A nanobody against a snake cystatin

The target is a cystatin from colubroid snakes, a member of a family of cysteine protease inhibitors. The site spans one face of a helix and the loops beside it.

Target sequence: IPGGLSPRDVTDPDVQEAAAFAVEKYNAGSKNDYYFKERRVVEAQSQVVSGVKYYLMMELLKTTCKKTVGRPKGYQEIQNCNLPPENQQEEITCRFEVWSRPWLPSTSLTK

Starting nanobody: EVQLVESGGGVVQPGGSLRLSCVASRITAFAFRTAWYRQTPGNQRDWLATITILGTTKYADSVKGRFTVSRDNAKNTVYLQMNSLRPEDTALYYCRDDFKDYWGQGTLVTVSS

Here is the predicted structure of the unmutated complex.
Amino acid sequence: IPGGLSPRDVTDPDVQEAAAFAVEKYNAGSKNDYYFKERRVVEAQSQVVSGVKYYLMMELLKTTCKKTVGRPKGYQEIQNCNLPPENQQEEITCRFEVWSRPWLPSTSLTK
Amino acid sequence: EVQLVESGGGVVQPGGSLRLSCVASRITAFAFRTAWYRQTPGNQRDWLATITILGTTKYADSVKGRFTVSRDNAKNTVYLQMNSLRPEDTALYYCRDDFKDYWGQGTLVTVSS
Repeated sequence: IPGGLSPRDVTDPDVQEAAAFAVEKYNAGSKNDYYFKERRVVEAQSQVVSGVKYYLMMELLKTTCKKTVGRPKGYQEIQNCNLPPENQQEEITCRFEVWSRPWLPSTSLTK
Repeated sequence: EVQLVESGGGVVQPGGSLRLSCVASRITAFAFRTAWYRQTPGNQRDWLATITILGTTKYADSVKGRFTVSRDNAKNTVYLQMNSLRPEDTALYYCRDDFKDYWGQGTLVTVSS
């Protein structure tokens, strides 16, 4: 039924897909010189609309991968980035809204 | 500047097969969500298939079972395998990823007896 928010298991493949997209869009919109990768999805909810909207709370970690000109890194490439030593690690917590419709490009409404 | 280039279109008889390719002009791992569409004259573009960031595939009912989308990260290419083609599959075919909001030039598929 449209309009209802449903809690989601963070291990659900559809939640994982939404999280991957959120990471890509966060990095594309971020002014930071370095990529941030997913540490974990803290909480997930969904809402059936035309497609599905996901509401994610995620922890991200700053990596040692520097952004360059050209095509940006995709999620899999970002997740392969190394982290700095533990005493230099930077973690942020972000909220994302991801509107997933297979027939349209996904949309992210971050923060 | 990144461009998506569709190729592999052509003329084929009903029941035949074609494989379309979608290649990014600059080399990176092709990890973005990518979708295929087609358009006939006077109509809007119709969604056909999507391959997600993590590799899940989704299909429009009209092509389910006949078309298969796949990705080869080593070649930075997304494919659309089209089997059991019908005259109504005649169209200009496009690919688009989630990162850019532009269309490629498309590749023409003609299915005729």

All structures and binding outcomes here are model predictions, with nothing measured at the bench. Numbering runs sequentially along each chain, without an antibody scheme.

At the start, the binder's Thr52, Ile53 and Leu54 in CDR2 meet the target helix around Glu17 and Ala20. The binder's Arg33, Trp47 and Thr50 hydrogen-bond to the backbone of the target's Pro102 loop, with CDR3 alongside. Each design is compared with the working design, the best so far.

R33F+L54V+D98V is predicted to be very harmful, and the model cannot place the binder reliably. The replacements remove side chains that hydrogen-bonded to the target loop and shorten Leu54, which lay against the target's Gln16, Glu17, Ala20 and Tyr75. Any of these could be responsible.

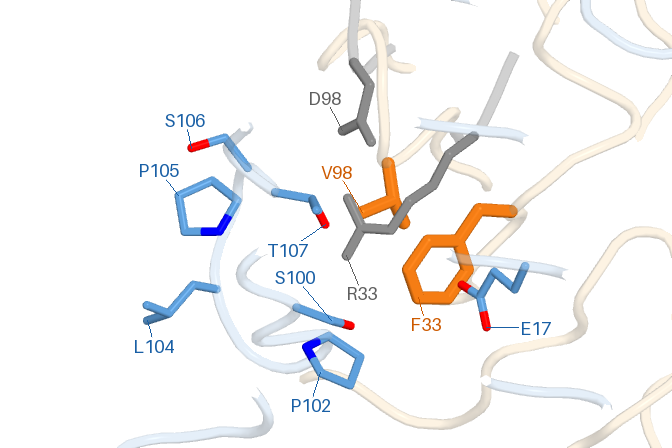
R33F and D98V near the target's Pro102, Leu104 and Ser106, with old side chains gray, new ones orange and target residues blue. The close-ups each come from a single predicted structure, whose polar contacts are dashed; the text follows the consensus of the predictions, so the two can differ.

T52K+I53Y is also predicted to be very harmful, leaving no trustworthy pose. Thr52 hydrogen-bonded to the target's Glu17, and Ile53 fitted against its Ala20, Phe21, Glu24 and Tyr75. The larger side chains may not fit together against the helix.

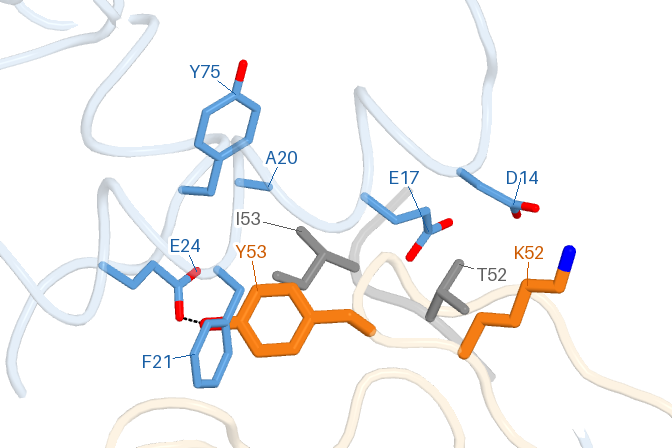
I53Y and T52K beside the target's Glu17, Ala20, Phe21 and Glu24.

For L54I+D98K the prediction is again very harmful, with the binder's position uncertain. Isoleucine branches closer to the backbone than leucine, which may spoil the helix contact. Lysine reverses the charge of a residue that hydrogen-bonded to the target's Ser106.

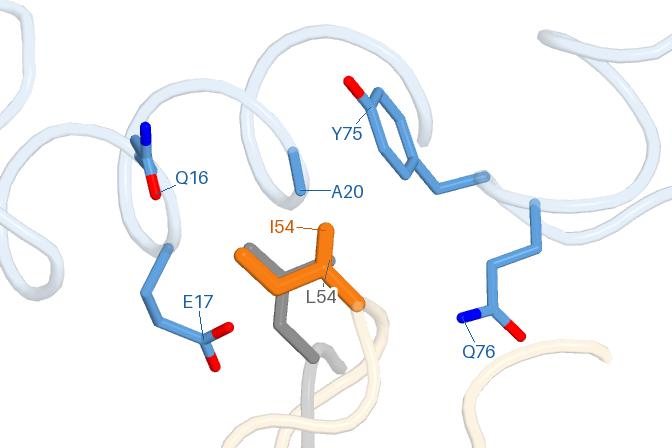
L54I with the target's Gln16, Glu17, Ala20 and Tyr75.

T56R+K58H+D98L is predicted to be helpful and becomes the working design. Thr56 only grazed the target's Glu17, whereas Arg56 lies against Pro13 and forms a salt bridge with Asp14. His58 keeps lysine's contact with the target's Pro102. Leu98 trades the Ser106 hydrogen bond for nonpolar contact with Leu104 and Pro105. Both the charge pairing and the packing are plausible contributors.

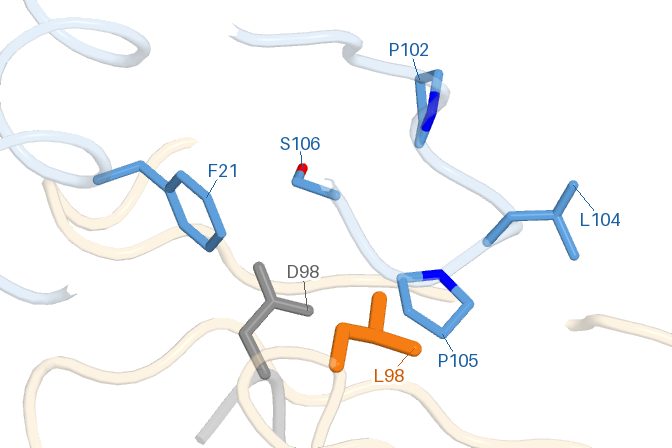
D98L beside the target's Leu104, Pro105 and Ser106.

Adding T28H+T52Y is predicted to be helpful, and both are carried forward. Position 28 stays at the fringe, near the target's Arg71. Tyr52 gives up threonine's hydrogen bond to Glu17 but still rests against that residue, while reaching Pro102 and hydrogen-bonding to Ser100. Bridging the target's helix and loop may explain the gain, although the binder's Arg33 also shifts from the loop backbone toward Phe21.

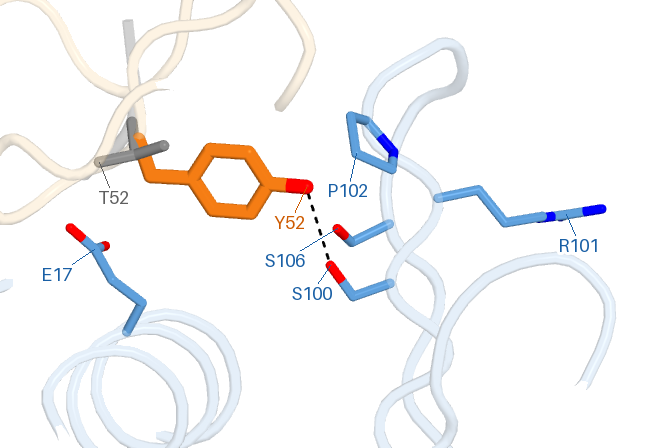
T52Y with the target's Glu17, Ser100 and Pro102.

Y52K+R56Y+H58G is predicted to be harmful. Lys52 retains only the contact with the target's Glu17, Tyr56 loses the Asp14 salt bridge, and Gly58 has no side chain to offer Pro102. The binder's Thr50 also loses its packing against that proline, so the cost may come from a looser hold on the loop, the missing charge, or both.

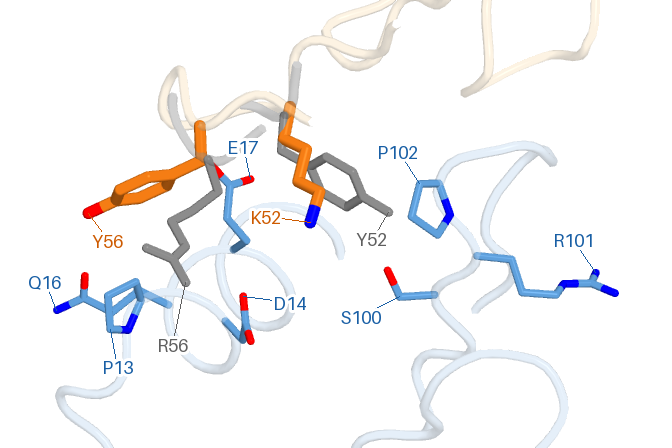
R56Y and Y52K near the target's Pro13, Asp14, Glu17 and Pro102.

With R33N+L54H+D101T, predicted to be very harmful, no dependable complex emerges. Arg33 touched the target's Phe21, Leu54 its helix and Asp101 its Pro105. Shorter or more polar side chains may cover these surfaces poorly.

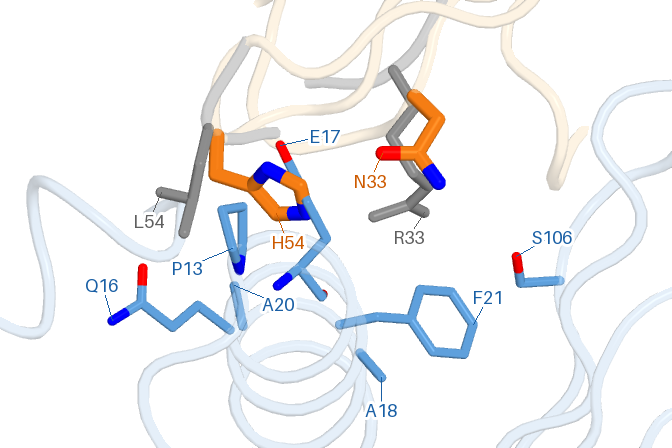
L54H and R33N laid onto the earlier pose, near the target's Glu17, Ala20 and Phe21.

L54N+F99E is likewise predicted to be very harmful, and the pose is unresolved. Both replacements make a hydrophobic contact residue polar. Phe99 lay along the target's Glu24, Lys25 and Ala28, where glutamate could be repelled by Glu24.

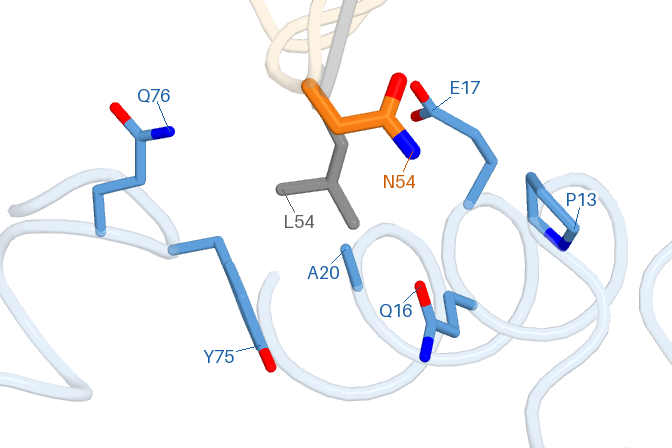
L54N laid onto the earlier pose, beside the target's Gln16, Glu17, Ala20 and Tyr75.

H28S+F30G+L98D is predicted to be harmless, with no gain, and is not kept. Ser28 and Gly30 merely brush the target's Glu77. Asp98 leaves Pro105 and sits near the like charge of Glu24, while the binder's Arg33 recovers its hydrogen bonds to the loop backbone, perhaps compensating.

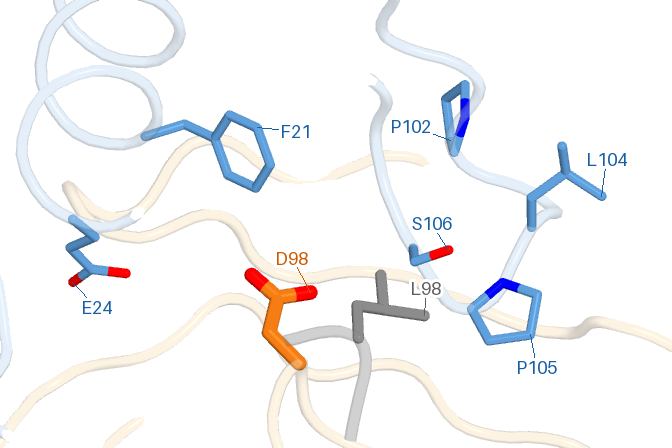
L98D with the target's Glu24, Leu104 and Pro105.

On its own, L98D is predicted to be harmful. Aspartate touches the target's Ser106 instead of Pro105, and the binder's Tyr52 and Phe99 lose contact with Pro102 and Glu24, respectively. Leucine seems better suited to this nonpolar stretch. Arg33 regains backbone bonds here too, so the contacts do not settle why the previous combination escapes the penalty.

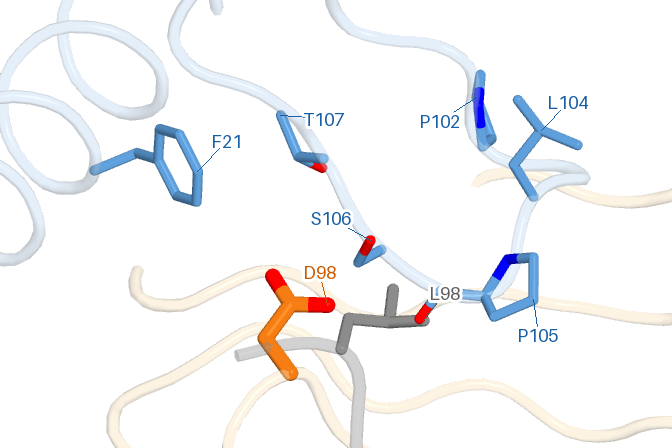
L98D near the target's Leu104, Pro105 and Ser106.

F30S+A31V+K100Y is predicted to be helpful and joins the working design. None of the old residues held a lasting contact, and of the new ones only Tyr100 skims the target, at Pro72. The contacts do not explain the gain, which might come from the shape of the binder's loops.

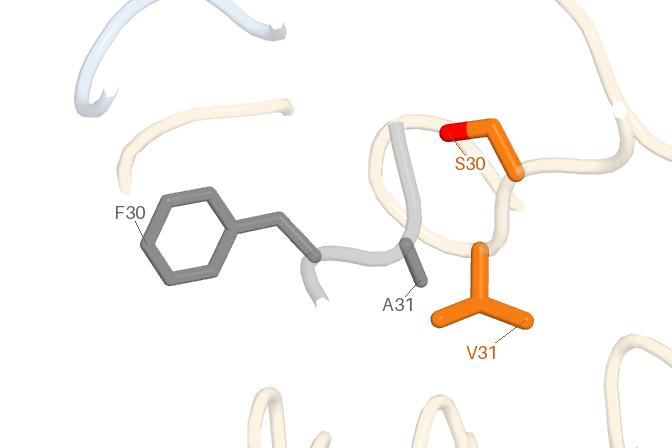
F30S and A31V, with the old binder laid onto the new pose and no target residue close enough to draw.

R33Y is predicted to be helpful and is kept. Arginine touched the target's Phe21 and hydrogen-bonded to Ser106. Tyrosine does both, while also lying against Ser106 and bonding to its backbone. A rigid ring with a hydroxyl appears to suit this partly aromatic, partly polar spot. Phenylalanine, tried earlier with other replacements, lacks that hydroxyl.

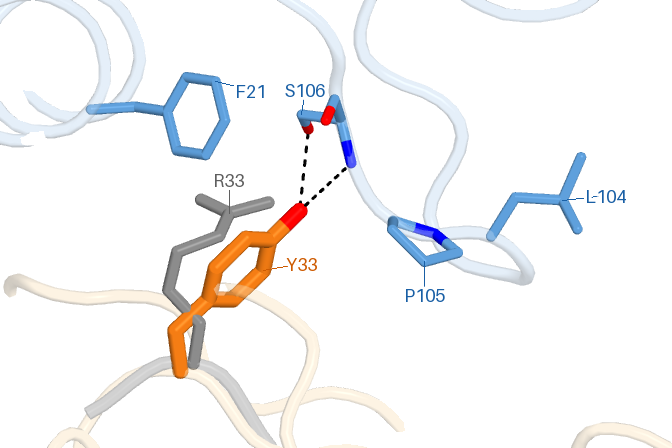
R33Y beside the target's Phe21 and Ser106.

The prediction for A29L is harmless, and the working design stays as it is. Alanine just reached the target's Arg71, and leucine makes no persistent contact, so the extra bulk seems to add little.

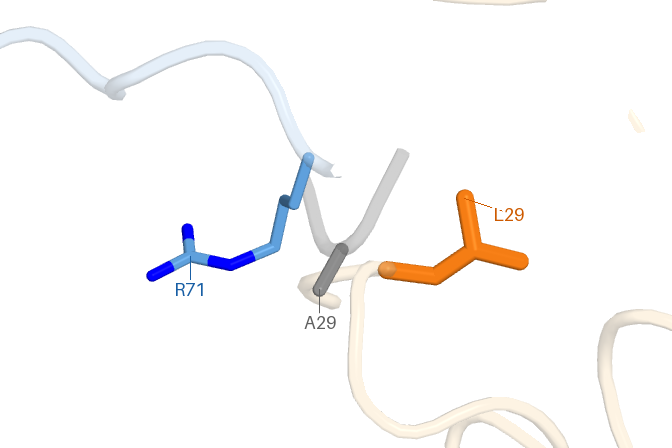
A29L near the target's Arg71.

A29L+F32I+D101E is predicted to be helpful, and all are carried forward. Leu29 is marginal at the target's Arg71, and neither Phe32 nor Ile32 makes lasting contact. The longer Glu101 settles against the target's Pro105, which aspartate only brushed, and the binder's Leu98 regains Leu104. Closer loop packing may be the reason, though no design separates E101's effect from the rest.

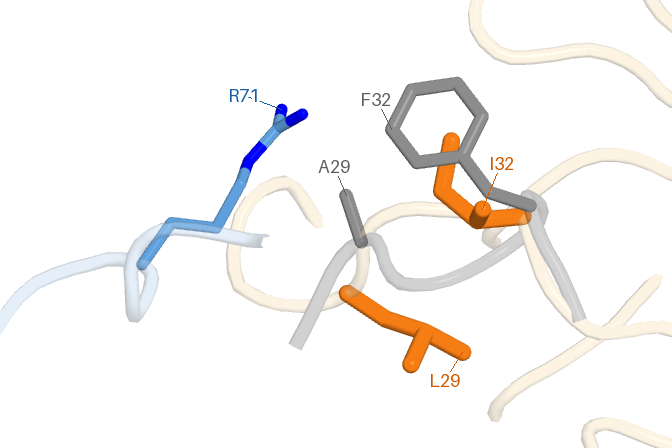
A29L and F32I near the target's Arg71.

Y52T+L54E+R56F is predicted to be very harmful, with no convincing placement. It removes the ring that bridged the target's Glu17 and Ser100, and replaces both Leu54 and Arg56. A new negative charge and a lost positive one probably sit badly beside the acidic Glu17.

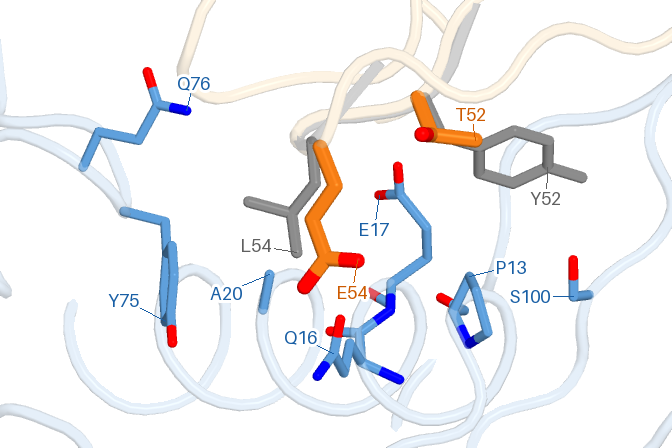
L54E and Y52T laid onto the earlier pose, near the target's Glu17, Ala20 and Ser100.

L29I+Y52F is predicted to be harmless but brings no advance, and is set aside. Ile29 loses a faint contact with the target's Arg71. Phe52 cannot hydrogen-bond to Ser100, but it keeps Glu17 and touches Pro102, suggesting that the ring matters more than the hydroxyl here.

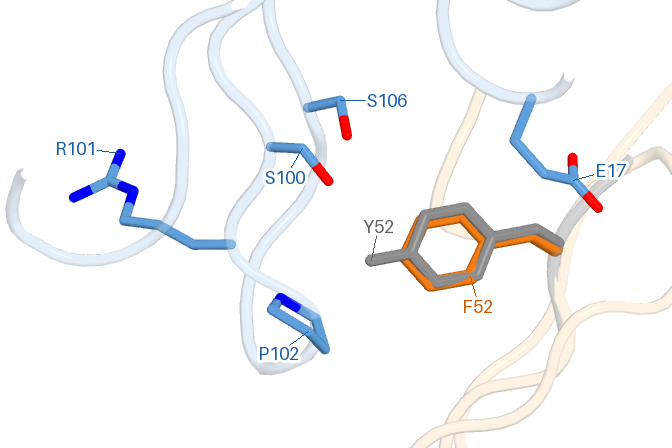
Y52F with the target's Glu17, Ser100 and Pro102.

The best design overall is the one completed by A29L+F32I+D101E. Its predicted binding is far better than that of the start, and its interface is modelled with confidence.

Final nanobody: EVQLVESGGGVVQPGGSLRLSCVASRIHLSVIYTAWYRQTPGNQRDWLATIYILGRTHYADSVKGRFTVSRDNAKNTVYLQMNSLRPEDTALYYCRDLFYEYWGQGTLVTVSS

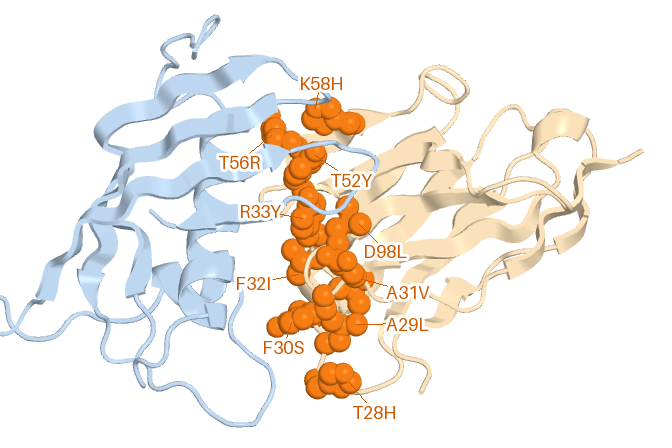
The final complex, with the target pale blue, the binder pale orange and side chains that differ from the start as orange spheres.

The predictions favor a binder that holds the target's helix and Pro102 loop together. On the helix, they favor hydrophobic Ile53, Leu54 and Phe99, with the binder's backbone from 53 to 56 hydrogen-bonding to the target's Glu17. Arg56 suits this acidic region, although its Asp14 salt bridge does not persist in the final model. Between helix and loop, the preference is for tyrosine at binder position 33 and an aromatic ring at 52. On the loop, the binder's Tyr37, Trp47 and Thr50 bond to the target backbone, while His58 covers Pro102, and Arg96, Leu98 and Glu101 gather around Pro105. Binder positions 28 to 32 tolerate more variety.

The predictions argue against charge at 98 and, less directly, against lysine at 52 or an acid at 99. Every design that replaces Leu54 is predicted to be very harmful, even with isoleucine or valine, though that replacement is never tested alone.